Substitutions in an antibody Fv against acylphosphatase

The binder, an antibody Fv, covers a surface of an alphaproteobacterial acylphosphatase where a helix runs beside a strand, mixing acidic and polar side chains with hydrophobic patches. All structures and binding effects here are computed, not measured, and may be mistaken.

Target sequence: MPHITVEARITGKVQGVAYRAWTQSRARRLALNGYVQNEPFGSVRAVFAGERNAVNQMLDELWEGPGAASVTDVQSAPVEASKTTAEAAPSPAADGFSIRYGAD

Starting design: VH: QVQLVQSGAEVKKPGASVKVSCKGSGYTFTSRNMHWVRQAPGQRLEWIGEIHPLIENTRYNQKFKGRVTLTVDISASTAYMELSSLRSEDTAVYYCARPLRGPGAFEIWGQGTLVTVSS VL: DVVMTQSPLSLPVTPGEPASISCRSSQSLNNSNLLSRFNWYLQKPGQSPQLLIYGVSNRASGVPDRFSGSGSGTDFTLKISRVEAEDVGVYYCMQRLNRTYTFGQGTKVEIK

Structure prediction before any mutation:
């Protein structure tokens, strides 16, 4: 079971620069579950679930991004119990970390 | 106006602990990590560690691992640094600092807290 | 770990004179993310450090344009085009690498 679940919103030049693929690769190395997706107006949204130190390391790495990215801000918050499970919680642990392509 | 205001000077004996507070104002306290840096008399600045105020994970300079504990009280917008097993070489001014936006430059500094360790 | 080496360690100046401070990193800062995390601070006598230059060359808010930073790789320079009495203090470079923060030894600038 993950120790914590954190939602992050990343702003800057973060779409069209392989940011989601980079995020998935790093999250998988950290054994995190969750997802990353593009949002309207250019930001990226991610949910990370897993061991607390691994989540913290992932949040720190989001500021770096792939070489073509230019991160302006990383806003993070714990996922509240009142949010829907589909939006706040990742897929079951067997699915790992995925990219969602819906809201481009 | 963004400010970091620290607790007052402390005098301690070797072997004791000290807990320094740092109250942030003028910004959303959870939007940035809090860092701690010290400076012994006549010496360079030395990074102690950082805390993510929302998930409360910490990272420490290896030199201080095992003796330093960083915590936050979000409702009071206050960060704390506790250093245990004090020695005379821990005599220093201790600063809290907030980064400009992410890992990088420390834009806002507290006024410093002198901790004196003497027998 | 990264070692940051400043020179000179002491720099007496006459007001109106230019000053130049060097900082050398033991590891090359060879991409934009590493360069964005190289900074200069000024600590005036009796004061907390203040951010002077961030990301190699960007002046922090309120910093006069007589201050400039440059550099790449392992070698970085802070220049003051005309030193003023208020510029006295200790200048520190800082780098973040491997999630740790390392300061140089400091360069004390003082009026002759």

Binder residues take the prefix H: for the heavy chain or L: for the light chain, and target residues have none. Numbering runs sequentially along each chain, without an antibody scheme.

At the start, H:R59, L:R96 and L:R99 form salt bridges with D60 on the helix, while H:R101 and H:P103 lie against W63. Along the strand, H:R32 pairs with D73 and H:L54 covers A77 and P78. Each mutant is made from and compared with the working design, meaning the best so far.

1. Problem: Is the H:P103→G mutant a weaker or stronger partner for the target? Solution: Weaker, by prediction. The proline in CDR-H3 rests against W63, and with glycine the binder cannot be placed reliably. Removing the ring probably costs both a nonpolar surface for the tryptophan and stiffness in the loop. The proline stays.

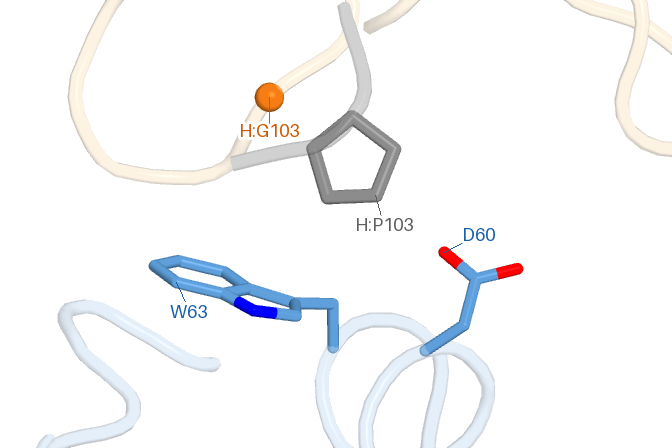
H:P103→G is overlaid on the earlier pose near D60 and W63, with the old side chain gray, the new one orange and target residues blue. Each close-up shows one of several predicted models, with close polar atoms joined by dashes; a bond that most other predictions lack is treated as absent in the text.

2. Problem: True or false: with H:N33→K, the binder no longer binds the target as well as the working design? Solution: False; it is predicted to bind far better. The CDR-H1 asparagine has no lasting contact, whereas lysine hydrogen-bonds to N56 and forms a salt bridge with D60. Its length and positive charge seem well suited to that carboxylate. H:H52 also gains packing with L59, and H:L54 with S76. These gains apparently outweigh the approach of acidic H:E50 to D60 and the loss of the H:N57–R52 hydrogen bond and L:R99–D60 salt bridge. The lysine is carried forward.

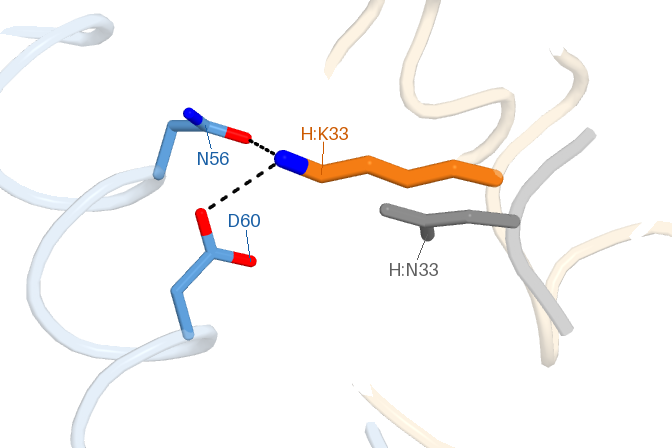
H:N33→K is shown with N56 and D60.

3. Problem: What does H:G102→V do to the strength of the complex? Solution: It weakens the modelled complex greatly. This CDR-H3 glycine only grazes W63, and valine presses against it. Salt bridges appear from H:R101 to D73 and L:R37 to E64, but H:R32 loses D73, H:H52 leaves L59, and H:R101 loses its hydrogen bond to the V71 backbone. A branched side chain may distort the loop at a cost that added packing cannot repay. The glycine remains.

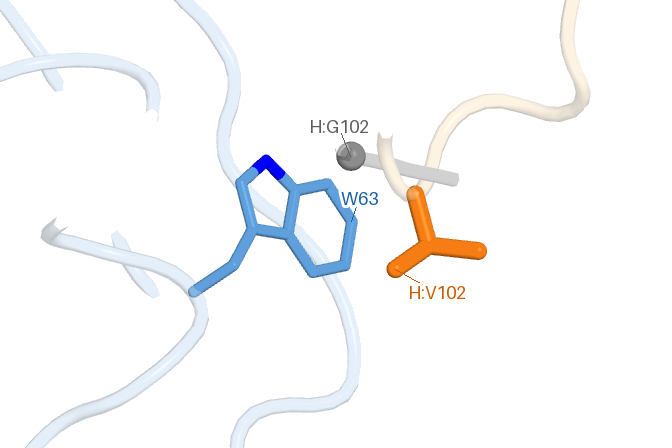
H:G102→V is shown beside W63.

4. Problem: Can you tell me what H:I55→R, H:T58→H and H:G102→I together do to affinity? Solution: They lower predicted affinity sharply. Beforehand, H:I55 in CDR-H2 packs against I4 and N56 and hydrogen-bonds to R52 through its backbone, H:T58 has no stable contact, and H:G102 brushes W63. The mutant has no dependable binding arrangement. Charge beside hydrophobic I4 and bulk in CDR-H3 are both plausible causes, but their effects cannot be separated. None is kept.

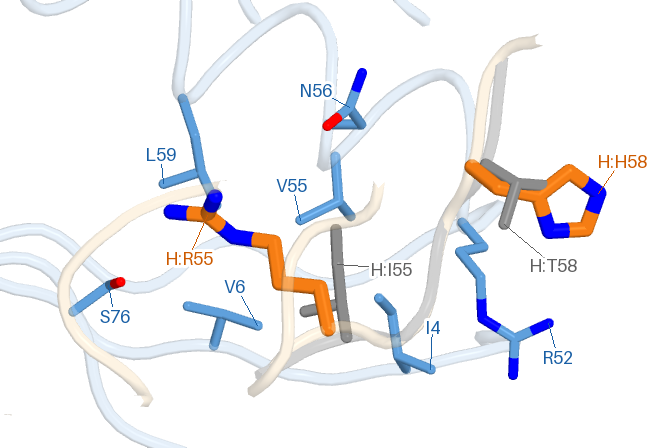
H:I55→R and H:T58→H are overlaid on the earlier pose near I4, R52, N56 and L59.

5. Problem: Would H:R101→W make the binder better? Solution: Probably not; it looks far worse in the prediction. The CDR-H3 arginine lies along W63 and hydrogen-bonds to the backbone of V71. With tryptophan, the binder's position becomes uncertain. A broad, rigid ring presumably cannot combine packing and polar reach as flexible arginine does, and the arginine is retained.

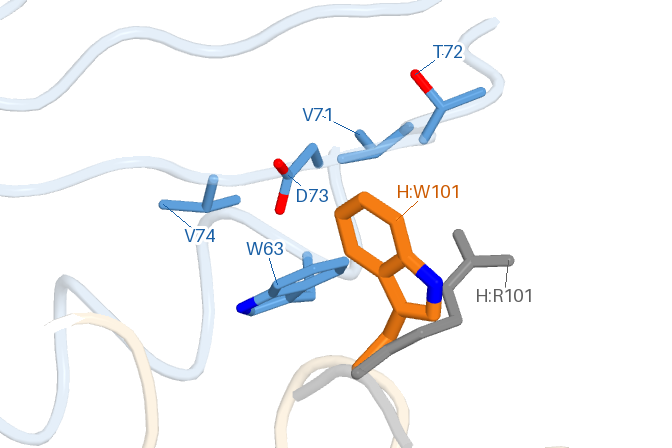
H:R101→W is overlaid on the earlier pose with W63 and V71 through V74.

6. Problem: Would you expect H:K33→N, H:N57→D and L:N33→E to destabilise the complex? Solution: Yes, it is predicted to be severely destabilised. In the working design, H:K33 engages N56 and D60, H:N57 in CDR-H2 touches R52 and hydrogen-bonds to N53 and N56, and L:N33 in CDR-L1 meets E64. No trustworthy arrangement emerges for the mutant. It gives up the helpful lysine and adds negative charge facing an acidic helix, either of which could contribute. The working design is unchanged.

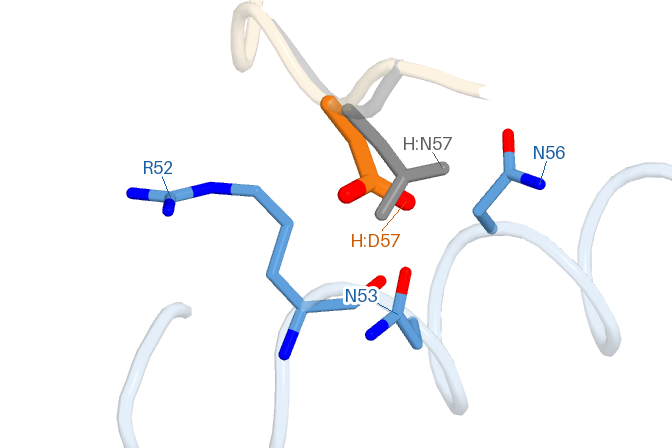
H:N57→D is overlaid on the earlier pose beside R52, N53 and N56.

7. Problem: Is the H:L54→W mutant a weaker or stronger partner? Solution: Apparently neither, as modelled. The CDR-H2 leucine covers S76, A77 and P78, and tryptophan extends that coverage to V6. H:I55 replaces H:N57 in packing against R52, while the H:R32–D73 and H:H52–L59 contacts disappear. There seems to be room for a large ring, but gains and losses may cancel. The leucine stays.

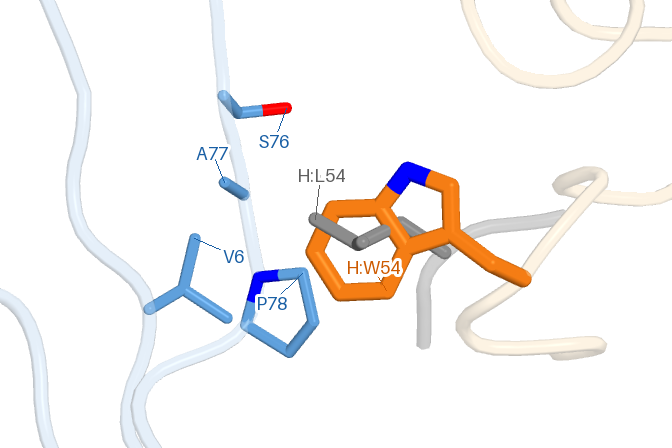
H:L54→W is shown with V6, S76, A77 and P78.

8. Problem: True or false: with H:I55→T, the binder no longer binds as well as the working design? Solution: True; it is expected to bind much less well. Isoleucine packs against I4 and N56, with a backbone hydrogen bond to R52, whereas threonine simply packs against I4 and R52. H:K33 also loses its hydrogen bond to N56. The smaller, more polar side chain probably fills this spot poorly, and new H:L54–V6 and L:R37–E64 contacts do not appear to compensate. The isoleucine remains.

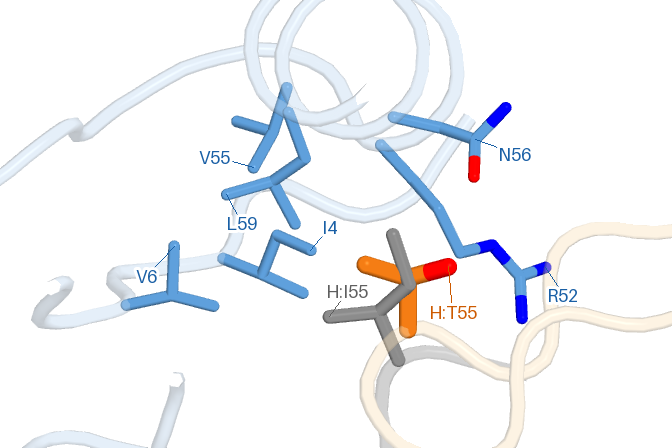
H:I55→T is shown among I4, V6, R52, V55, N56 and L59.

9. Problem: What does H:S31→Q do to the strength of the complex? Solution: It strengthens the modelled complex. The CDR-H1 serine makes no persistent contact, but glutamine lies against Q75 and hydrogen-bonds to the S76 backbone. Its extra length likely brings the amide within reach of the strand. Elsewhere, L:R37 gains a salt bridge with E64. The glutamine joins the working design.

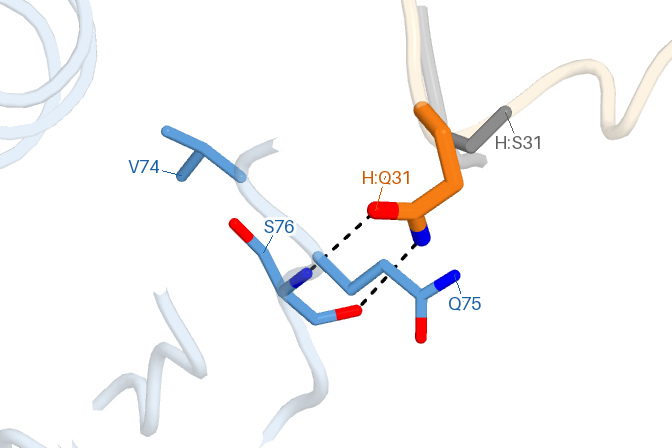
H:S31→Q is shown beside V74, Q75 and S76.

10. Problem: Can you tell me what L:N33→Y does to affinity? Solution: It lowers predicted affinity. Both asparagine and tyrosine rest against E64, so the ring finds no new partner. Meanwhile L:R37 loses its salt bridge with E64, and H:N57 its packing with N53. The added bulk may unsettle neighbouring contacts. The asparagine is kept.

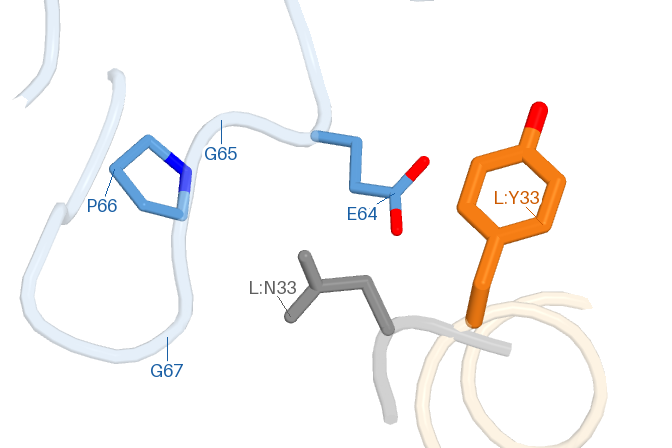
L:N33→Y is shown with E64, G65, P66 and G67.

11. Problem: Would H:I55→W, H:R101→Y and L:R99→Q make the binder better? Solution: Probably not; the computed result is far worse. H:I55 normally meets I4 and N56, H:R101 lies on W63, and L:R99 in CDR-L3 packs against and hydrogen-bonds to Q57. The mutant cannot be positioned with any certainty, so contacts do not reveal which substitution is responsible. All are set aside.

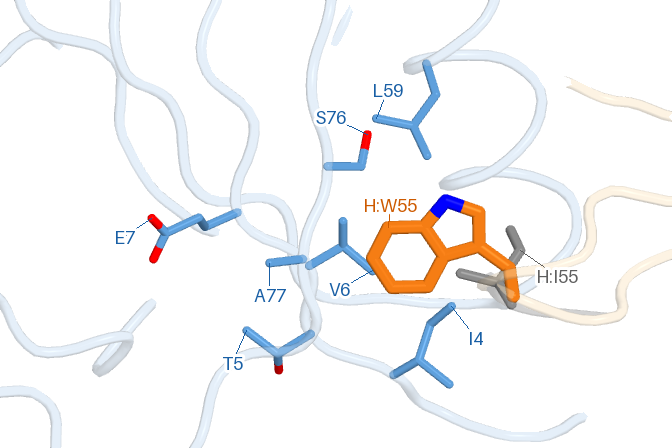
H:I55→W is overlaid on the earlier pose near I4, V6, L59 and S76.

12. Problem: Would you expect H:R101→Y alone to destabilise the complex? Solution: Yes, a large loss of stability is predicted. Tyrosine touches W63 as arginine does, but the binder shifts, separating H:L54 from P78 and L:R37 from E64. Together with the tryptophan mutant, this suggests that an aromatic ring cannot replace arginine's shape and charge in seating the binder. The arginine stays.

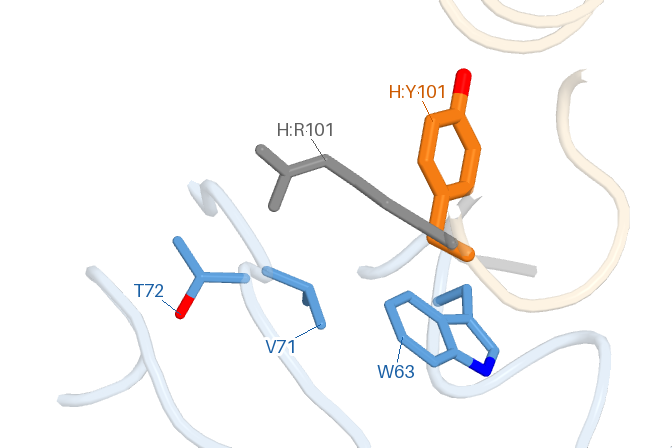
H:R101→Y is shown with W63, V71 and T72.

13. Problem: Is the mutant with H:K33→R, L:N33→E and L:R37→T a weaker or stronger partner? Solution: Much weaker, according to the prediction. Before the change, H:K33 holds N56 and D60, L:N33 touches E64, and L:R37 forms a salt bridge with it. Afterwards, no convincing placement is found. Arginine may fit the lysine's space poorly, and E64 may repel the glutamate, but neither idea is tested alone. Nothing is carried forward.

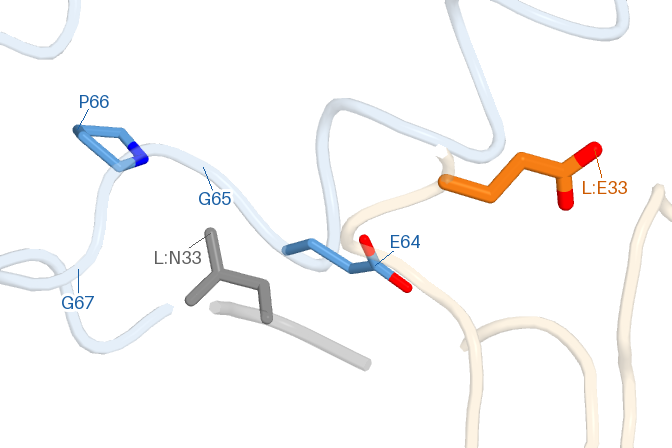
L:N33→E is overlaid on the earlier pose beside E64 through G67.

14. Problem: True or false: with H:E107→G, L:R37→T and L:R99→N, the binder no longer binds as well as the working design? Solution: False; it is predicted to bind better. Neither H:E107 in CDR-H3 nor its replacement makes regular contact. L:T37 gives up the salt bridge to E64, and L:N99 keeps the hydrogen bond to Q57 without arginine's packing. H:R59 gains a hydrogen bond to Q57 and a salt bridge with D60, and L:L34 meets E61, while H:R32–W63, H:N57–N53 and L:N33–E64 packing is lost. Shorter side chains may let their neighbours settle against the helix, though no single substitution can take the credit. All three enter the working design.

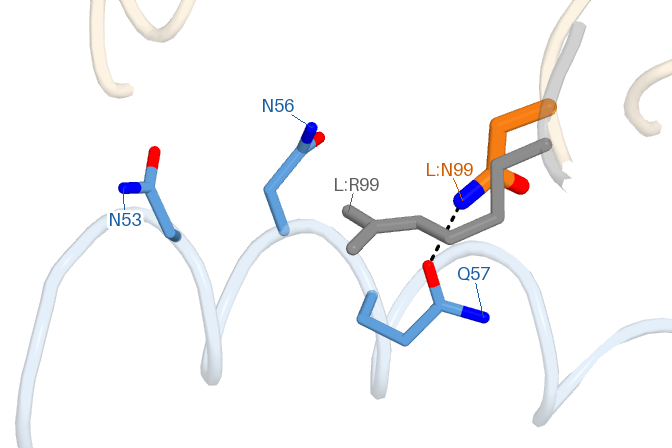
L:R99→N is shown with N53, N56 and Q57.

15. Problem: What does H:Q31→N do to the strength of the complex? Solution: Nothing notable is predicted. Asparagine keeps the contact with Q75 and the hydrogen bond to the S76 backbone, but no longer packs against S76. H:R32 gains contact with W63 and H:L54 with V6, while H:I55 loses its backbone hydrogen bond to R52. Either amide seems able to reach the strand. The glutamine remains.

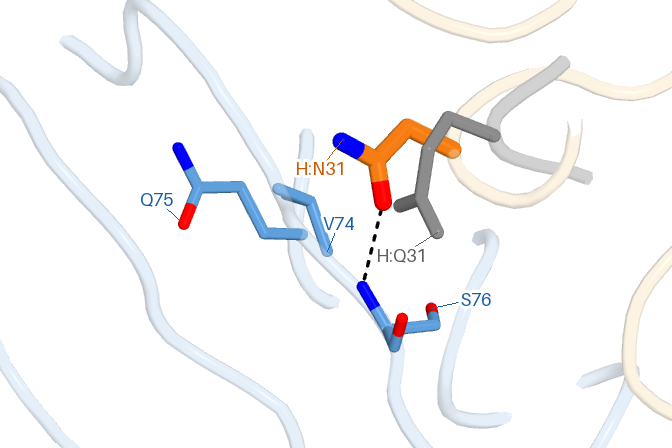
H:Q31→N is shown beside V74, Q75 and S76.

The best design overall is mutant 14, which carries H:S31→Q, H:N33→K, H:E107→G, L:R37→T and L:R99→N and is predicted to bind far better than the start.

Final design: VH: QVQLVQSGAEVKKPGASVKVSCKGSGYTFTQRKMHWVRQAPGQRLEWIGEIHPLIENTRYNQKFKGRVTLTVDISASTAYMELSSLRSEDTAVYYCARPLRGPGAFGIWGQGTLVTVSS VL: DVVMTQSPLSLPVTPGEPASISCRSSQSLNNSNLLSTFNWYLQKPGQSPQLLIYGVSNRASGVPDRFSGSGSGTDFTLKISRVEAEDVGVYYCMQRLNNTYTFGQGTKVEIK

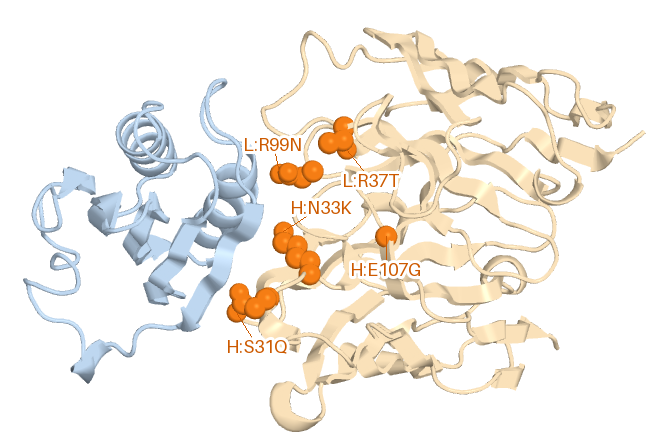
The whole final complex is shown with the target pale blue, the binder pale orange and side chains that differ from the start as orange spheres.

What does this target want from a binder? The predictions favor positive charge around D60, supplied by H:K33, H:R59 and L:R96, with the clearest evidence for the lysine. At W63 they favor H:R101, H:G102 and H:P103: a long, charged side chain, a position free of bulk and a rigid ring. Beside I4 and N56 they prefer hydrophobic H:I55 to threonine. Along the strand, an amide at H:31 reaches the S76 backbone, H:R32 pairs with D73, and either leucine or tryptophan serves at H:54. The light chain adds L:L34 and L:L35 against E61 and E64, and a hydrogen bond from L:N99 to Q57.

The predictions argue against aromatic rings at H:101, valine at H:102, glycine at H:103 and tyrosine at L:33. New acidic residues facing the helix also look unpromising, although they appear only in combinations. An added contact or salt bridge is not enough by itself, since its predicted worth depends on what happens across the rest of the interface.